Mutating an antibody against the C1q domain of collagen VIII

The target is the C1q domain of the human collagen alpha-2(VIII) chain: SAHATPAFTAVLTSPFPASGMPVKFDRTLYNGHSGYNPATGIFTCPVGGVYYFAYHVHVKGTNVWVALYKNNVPATYTYDEYKKGYLDQASGGAVLQLRPNDQVWVQMPSDQANGLYSTEYIHSSFSGFLLCPT

The starting antibody Fv, numbered sequentially along each chain, is: VH: QVQLVQSGAEVKKPGASVKVSCKASGYTFTGYPINWMRQAPGQGLEWMGWINPGNDKKTYADKFQGRVTFTLDTSISTAYMELSRLRSDDTAVYYCARFEVRLQALDYWGQGTLVTVSS VL: DVVMTQSPLSLPVTLGQPASISCRSSQSLLDGNGFTFLHWYLQKPGQSPQLLIYLASNRASGVPDRFSGSGSGTDFTLKISRVEAEDVGVYYCMQTLRSPYTFGQGTKLEIK

Predicted complex (target, then binder):
């Protein structure tokens, strides 16, 4: 049977997900060990270790302010201004030490800057993988 | 340079409505929420709520829920606050201000609009 | 609602002397990342409020370094190291952590 490793990439296929909750990147390109759940947008750590996470978001309509959360605490923030007539991309990420069942996700903290954009052919994305078990 | 220019002073009778405008310039209007505050004569500041021009999301302070409406005309970069069923204790200077997420604070304010409610 | 309480409400000071204004919140303004959602504004006579200090301790652009903010949690202080004539007005603290956003009652600073 196939061996799975804690690693995932998920994309968002429709615009303007809800703020104040995890962004549900709804289509997985890869989801080893099934750590990422596309129905919730949450990665749940299956193996304790050091992980790398990255996100790439497009901005449209209003400014975008996003964060990478670990266990409901923001770890890093990313911001980009919307410019009318442009479609811009902003990116962020972090290396995090996780214990089993720690949760990691991308979230817009507020409707005050929630211009996260995607379509079927313009994807915002969220990825993570295990660097080293501990 | 960022500016918020408000409409002029209004005198209204009890029971009427007032609509105050707030015209923005010098930045991308749809990128920043507009907050509304008021200040009764000789009194402190009171927050009324906000609207985000980029997504039309809004929040009203509970005290004003049902009496206040925030609207927009993005083609002219203008926000509006309408307060209905006016009472004499609604007499105040009304302010709009821009919310800057990076500061979590209101960074630019309009000059204020005096609304006087008297019989 | 988060209640913001300032003291003193009236603050006569001698030109060139220091001034200190306190603000207390009924709930902690500290978020999970250690940021404190407390801001200070000055409303000079006849003017709209202007931002002085954001996130408890950061001076807004153009604000002189004689202004400083401190505190976290529920107790906050604005200090002016040497009061100038242009500092006259009403000082407000404001919180933006929880809706509804709320202001303190104001502290009227006057030169005696």

All structures and outcomes here are computed rather than measured, so real binding may differ.

Would heavy K58T bind the target less well than the starting design? Yes, less well by prediction. Heavy K58, in CDR-H2, has no steady target contact, yet the threonine variant cannot be placed with confidence. The contacts don't explain the loss, and lysine stays.

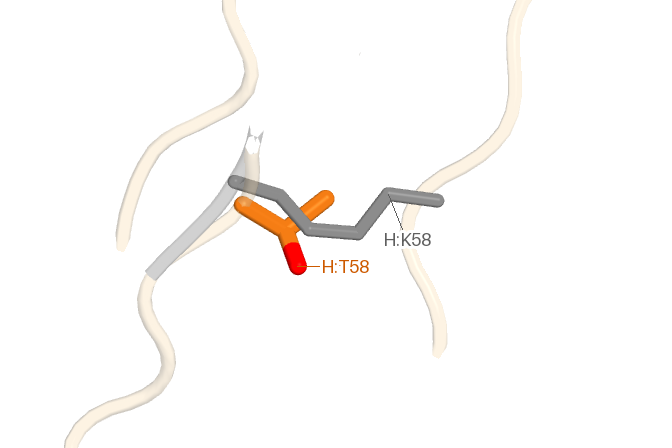
Heavy K58T has no target residue near enough to draw; close-ups show old side chains in gray, new ones in orange and target residues in blue. Here and below, any dashes link polar atoms that lie close in one sampled model; the text goes by what most predictions agree on, which may be fewer bonds.

Does heavy P33T raise predicted binding? It does. Proline in CDR-H1 rests against target Q112, but its side chain cannot form hydrogen bonds. Threonine keeps the packing and adds a hydrogen bond to Q112, which probably explains the gain. Light N33 also picks up target Y77. This design becomes the incumbent, the base for further mutations.

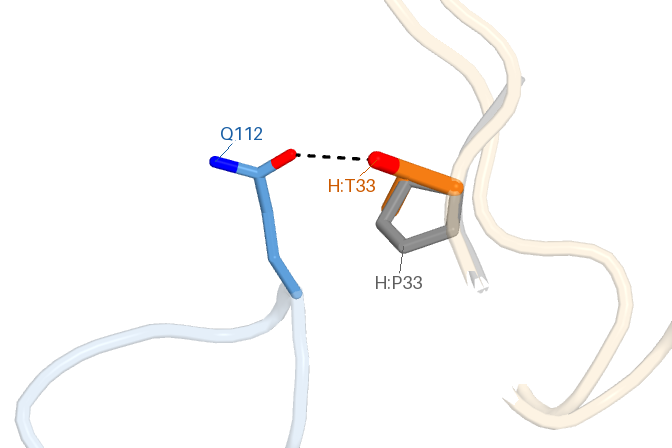
Heavy P33T beside target Q112.

How does heavy N55L/F99W with light G34L compare with the incumbent? Predicted binding is about the same. In CDR-H2, heavy L55 trades hydrogen bonds to target N114 and the D111 backbone for packing against F16, T62 and N114. Heavy W99, in CDR-H3, lies against target Q112 as phenylalanine did. In CDR-L1, light L34 reaches target P74 and Y77 while light N33 loses both. The exchanges may cancel, and the set is not kept.

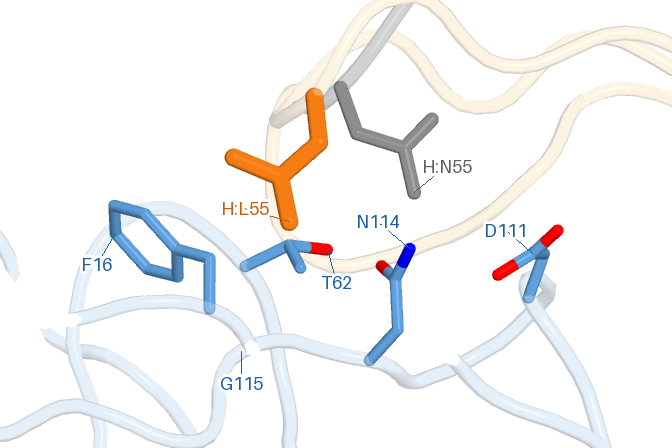
Heavy N55L among target F16, T62, D111, N114 and G115.

Does heavy N55L alone strengthen binding? No, modelled binding stays about level. Leucine makes the same trade of hydrogen bonds for nonpolar contact, suggesting that the patch around target F16 and N114 accepts either chemistry. The incumbent stands.

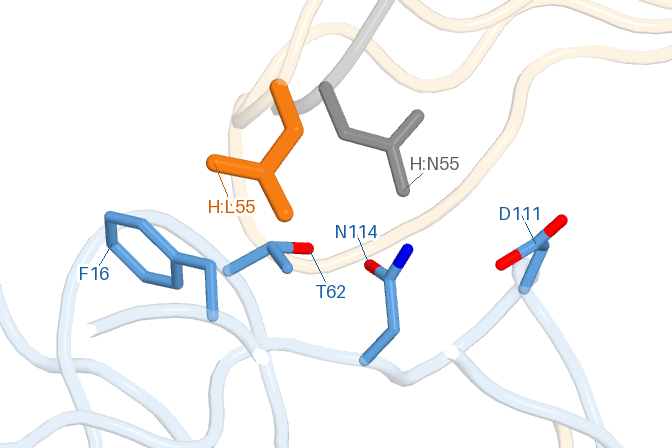
Heavy N55L with target F16, T62, D111 and N114.

Would heavy N55I/F99W with light L30S/G34R bind less well than the incumbent? Yes, far less well in the prediction, with no reliable pose. Heavy W99 was tolerated earlier, so suspicion falls on the others. Isoleucine branches near the backbone and may fit poorly beside target N114, or arginine may crowd the light loop, but neither is tested alone. All are dropped.

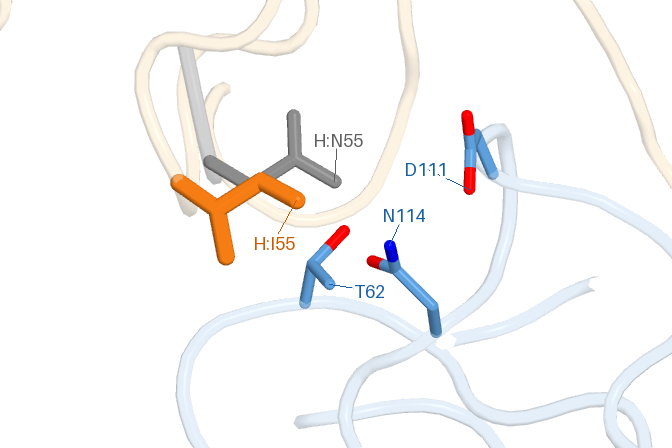
Heavy N55I near target T62, D111 and N114.

Does heavy V101T with light L30E/F35P raise binding? It doesn't; predicted binding falls sharply, and the set is rejected. In the incumbent, heavy V101 touches target W65 and Y79, light F35 touches target Y77, and light L30 has no steady contact. The new pose is uncertain, but a polar threonine and a loop-constraining proline could both spoil packing against these aromatic rings.

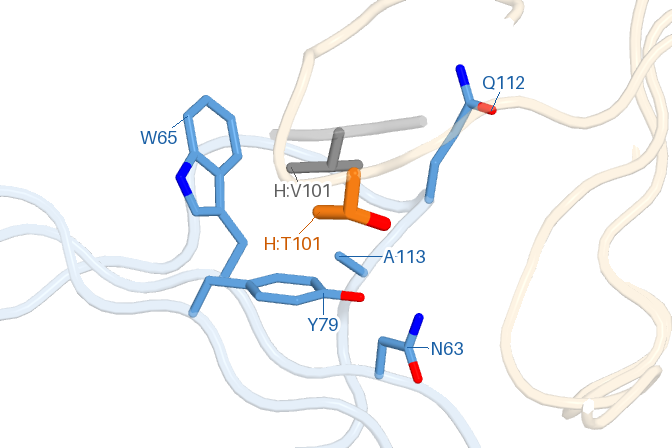
Heavy V101T among target N63, W65, Y79, Q112 and A113.

How does heavy R102K bind compared with the incumbent? It is expected to bind much the same. Both side chains at this CDR-H3 position lie along target Y79 and form a salt bridge with E81, so a long, positive residue appears sufficient. Nearby, heavy E100 gains a hydrogen bond to target Y79 but approaches the like-charged E81. Arginine stays.

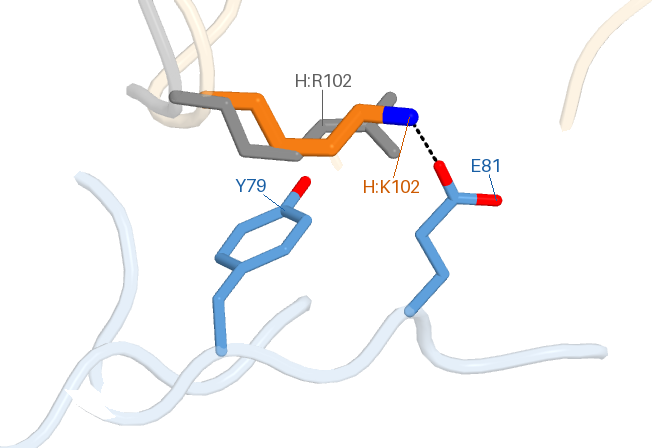
Heavy R102K beside target Y79 and E81.

Does heavy T33P/L103E/D107A strengthen binding? No, computed binding hardly moves. Restoring proline removes the hydrogen bond to target Q112, while heavy positions 103 and 107, in CDR-H3, have no steady contact before or after. Since threonine helped earlier, these two mutations may compensate indirectly. The incumbent is unchanged.

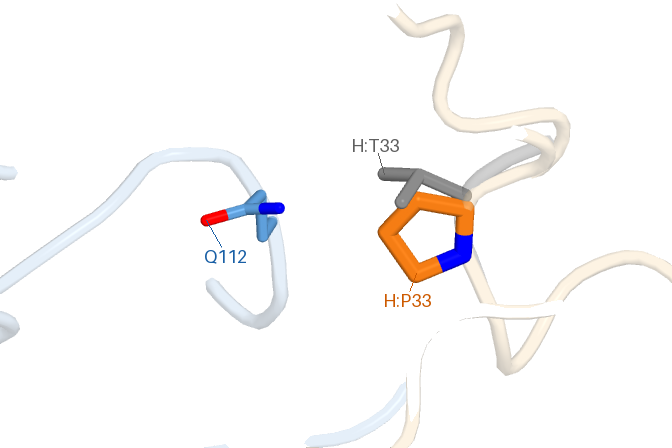
Heavy T33P next to target Q112.

Would heavy N52H/G54S/K57H/V101F bind less well? Yes, it is predicted to be far weaker, and it is discarded. In the incumbent, heavy N52 hydrogen bonds to the backbone of target D111 and Q112, heavy G54 grazes target G61 and T62, and heavy K57 leans on target D111. Larger residues at 52 and 54 may disrupt this close fit, and heavy F101 may crowd target W65 and Y79. Without a dependable pose, these remain guesses.

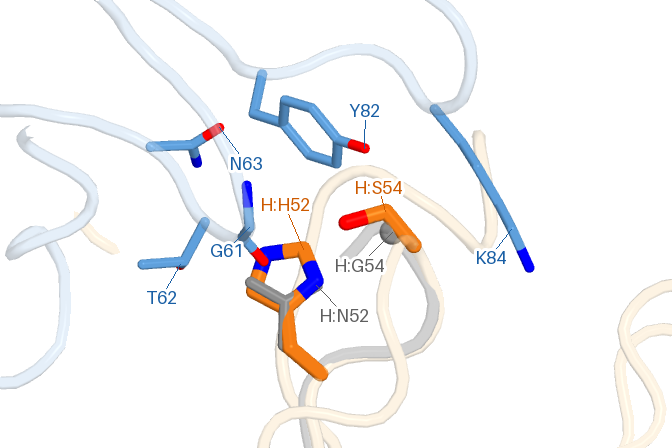
Heavy N52H/G54S, with the old binder laid onto the new pose, near target G61, T62, N63, Y82 and K84.

Does heavy G31L/W50L/F99Y/V101F raise binding? It doesn't; it greatly lowers modelled binding and leaves the pose unresolved. The backbone of heavy G31 normally hydrogen bonds to target T62 and N63, while heavy W50 and F99 press against target Q112. Together with heavy V101F, these mutations alter several contact points at once, so none can take the blame alone. None is kept.

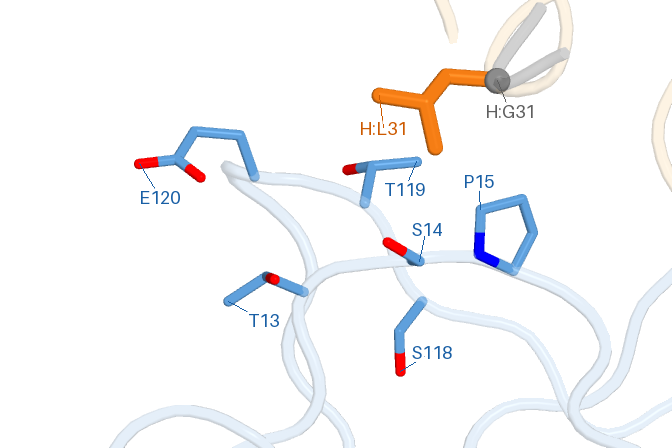
Heavy G31L, with the old binder laid onto the new pose, near target T13, S14, P15, S118, T119 and E120.

How does light N33M compare with the incumbent? The two are predicted to bind alike. Asparagine touches target P74 and Y77, and the longer methionine extends that contact to A75 and T76. Meanwhile, heavy N52 loses its hydrogen bond to the target Q112 backbone. The wider contact brings no net benefit, so asparagine remains.

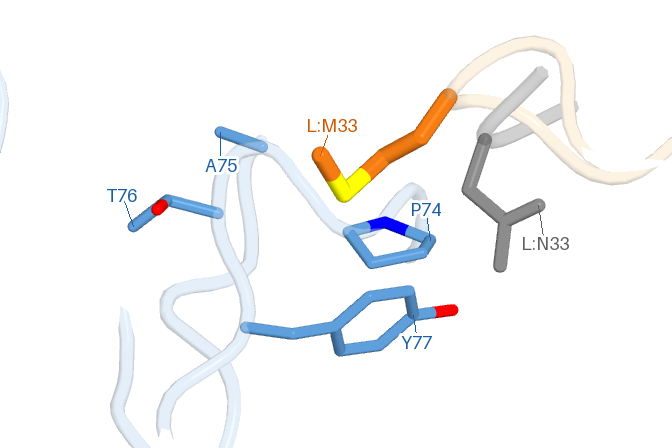
Light N33M along target P74, A75, T76 and Y77.

Does light N33I strengthen binding? No, predicted binding is again level. Isoleucine keeps target P74 and Y77 and adds A75. With two hydrophobic replacements making little difference, this position seems permissive, and the incumbent holds.

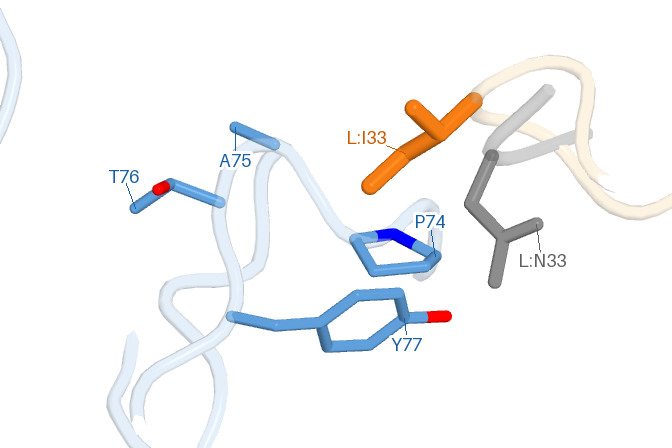
Light N33I along target P74, A75, T76 and Y77.

Would heavy W50H bind less well than the incumbent? Yes, computed binding is weaker. Tryptophan in CDR-H2 spans target D111 and Q112, whereas the smaller histidine reaches only Q112. Heavy N52 and N55 also lose their hydrogen bonds to that loop's backbone, suggesting that the large ring supports its neighbours' contacts too. Tryptophan stays.

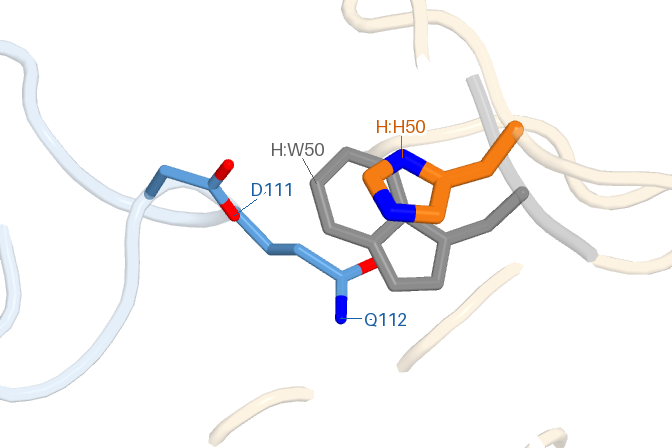
Heavy W50H beside target D111 and Q112.

Does light D31Y raise binding? It doesn't; the prediction is flat. Aspartate in CDR-L1 has no steady target contact, and tyrosine reaches target P74. However, light N33 gives up target P74 and Y77 for packing and a backbone hydrogen bond at A75. Contact seems merely redistributed, and the mutation is left behind.

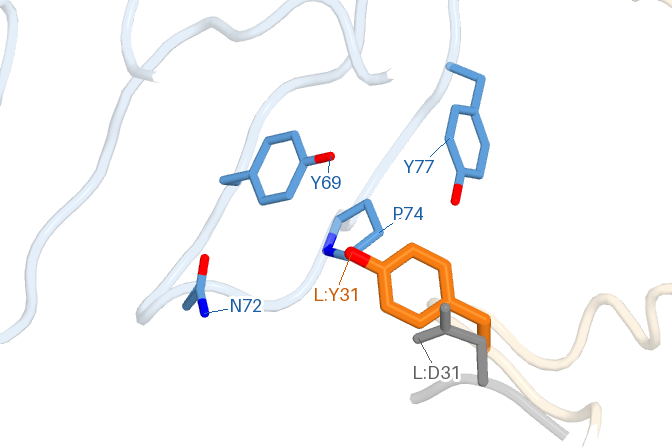
Light D31Y near target Y69, N72, P74 and Y77.

How does heavy N55L/F99W with light L30S/G34L compare with the incumbent? It is predicted to bind slightly more tightly, and all four mutations carry forward. Heavy L55 again swaps hydrogen bonds for packing on target F16, T62 and N114. Heavy W99 stays against target Q112, which gains a hydrogen bond from heavy N35, and light L34 covers target P74, A75 and Y77 where glycine had no steady contact. Only light L30S separates this set from the level result in round three. Neither leucine nor serine there holds a target contact, so its small contribution is presumably indirect, perhaps through loop shape.

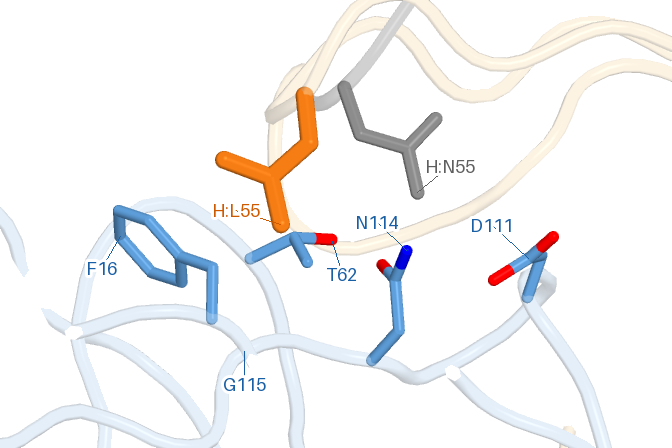
Heavy N55L amid target F16, T62, D111, N114 and G115.

Does heavy L55F with light D31I/F35I/Y101Q strengthen binding? No, predicted binding becomes far weaker, with no trustworthy pose. In the incumbent, light D31 hydrogen bonds to target Y77, light F35 packs against that ring, and light Y101, in CDR-L3, hydrogen bonds to target Q112. Disturbing these contacts, or adding bulk beside target F16, could account for the drop. The set is rejected.

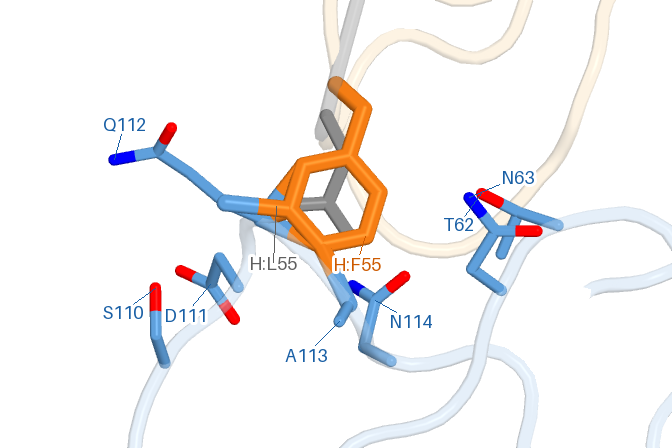
Heavy L55F, with the old binder laid onto the new pose, near target T62, N63 and S110 through N114.

Would heavy L103E/D107S with light D31K bind less well than the incumbent? No, it is expected to bind slightly better, and it takes over. Light K31 exchanges aspartate's hydrogen bond to target Y77 for packing on P74, which light L34 releases. Heavy T30 regains a hydrogen bond to the target G61 backbone, while heavy E100 sits near the like-charged target E81. Neither mutated heavy position has a steady contact before or after, and the contacts don't reveal which mutation helps.

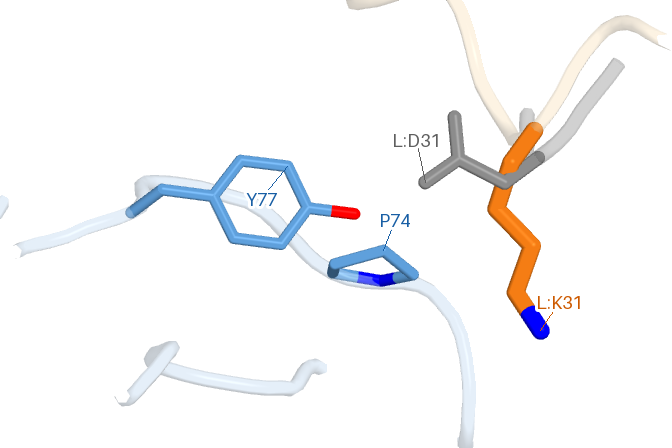
Light D31K beside target P74 and Y77.

This last incumbent is the best overall, combining heavy P33T/N55L/F99W/L103E/D107S with light L30S/D31K/G34L. It is predicted to bind far better than the start, although its modelled interface is only moderately confident.

Its sequence is: VH: QVQLVQSGAEVKKPGASVKVSCKASGYTFTGYTINWMRQAPGQGLEWMGWINPGLDKKTYADKFQGRVTFTLDTSISTAYMELSRLRSDDTAVYYCARWEVREQALSYWGQGTLVTVSS VL: DVVMTQSPLSLPVTLGQPASISCRSSQSLSKGNLFTFLHWYLQKPGQSPQLLIYLASNRASGVPDRFSGSGSGTDFTLKISRVEAEDVGVYYCMQTLRSPYTFGQGTKLEIK

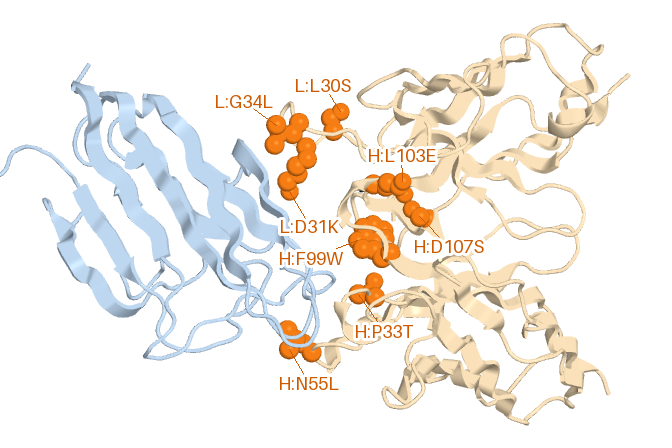
The final complex, with the target in pale blue, the binder in pale orange and side chains that differ from the start as orange spheres.

The predictions favor a binder that surrounds target Q112 with aromatic packing, from heavy W50 and W99, and hydrogen bonds, from heavy T33, heavy N35 and light Y101. Threonine at heavy 33 is the clearest single gain. Heavy T30, G31 and N52 add hydrogen bonds to the target loops around T62 and D111, while heavy 55 accepts asparagine or leucine.

Around the target's aromatic W65, Y77 and Y79, the favored side chains are hydrophobic: heavy V101, light L34 and light F35. Target E81 pairs with either arginine or lysine at heavy 102. Extra hydrophobic contact at light 33 offers little. The predictions argue against histidine at heavy 50, threonine at heavy 58, and combinations that replace heavy V101 or light F35, although those two positions are never changed alone.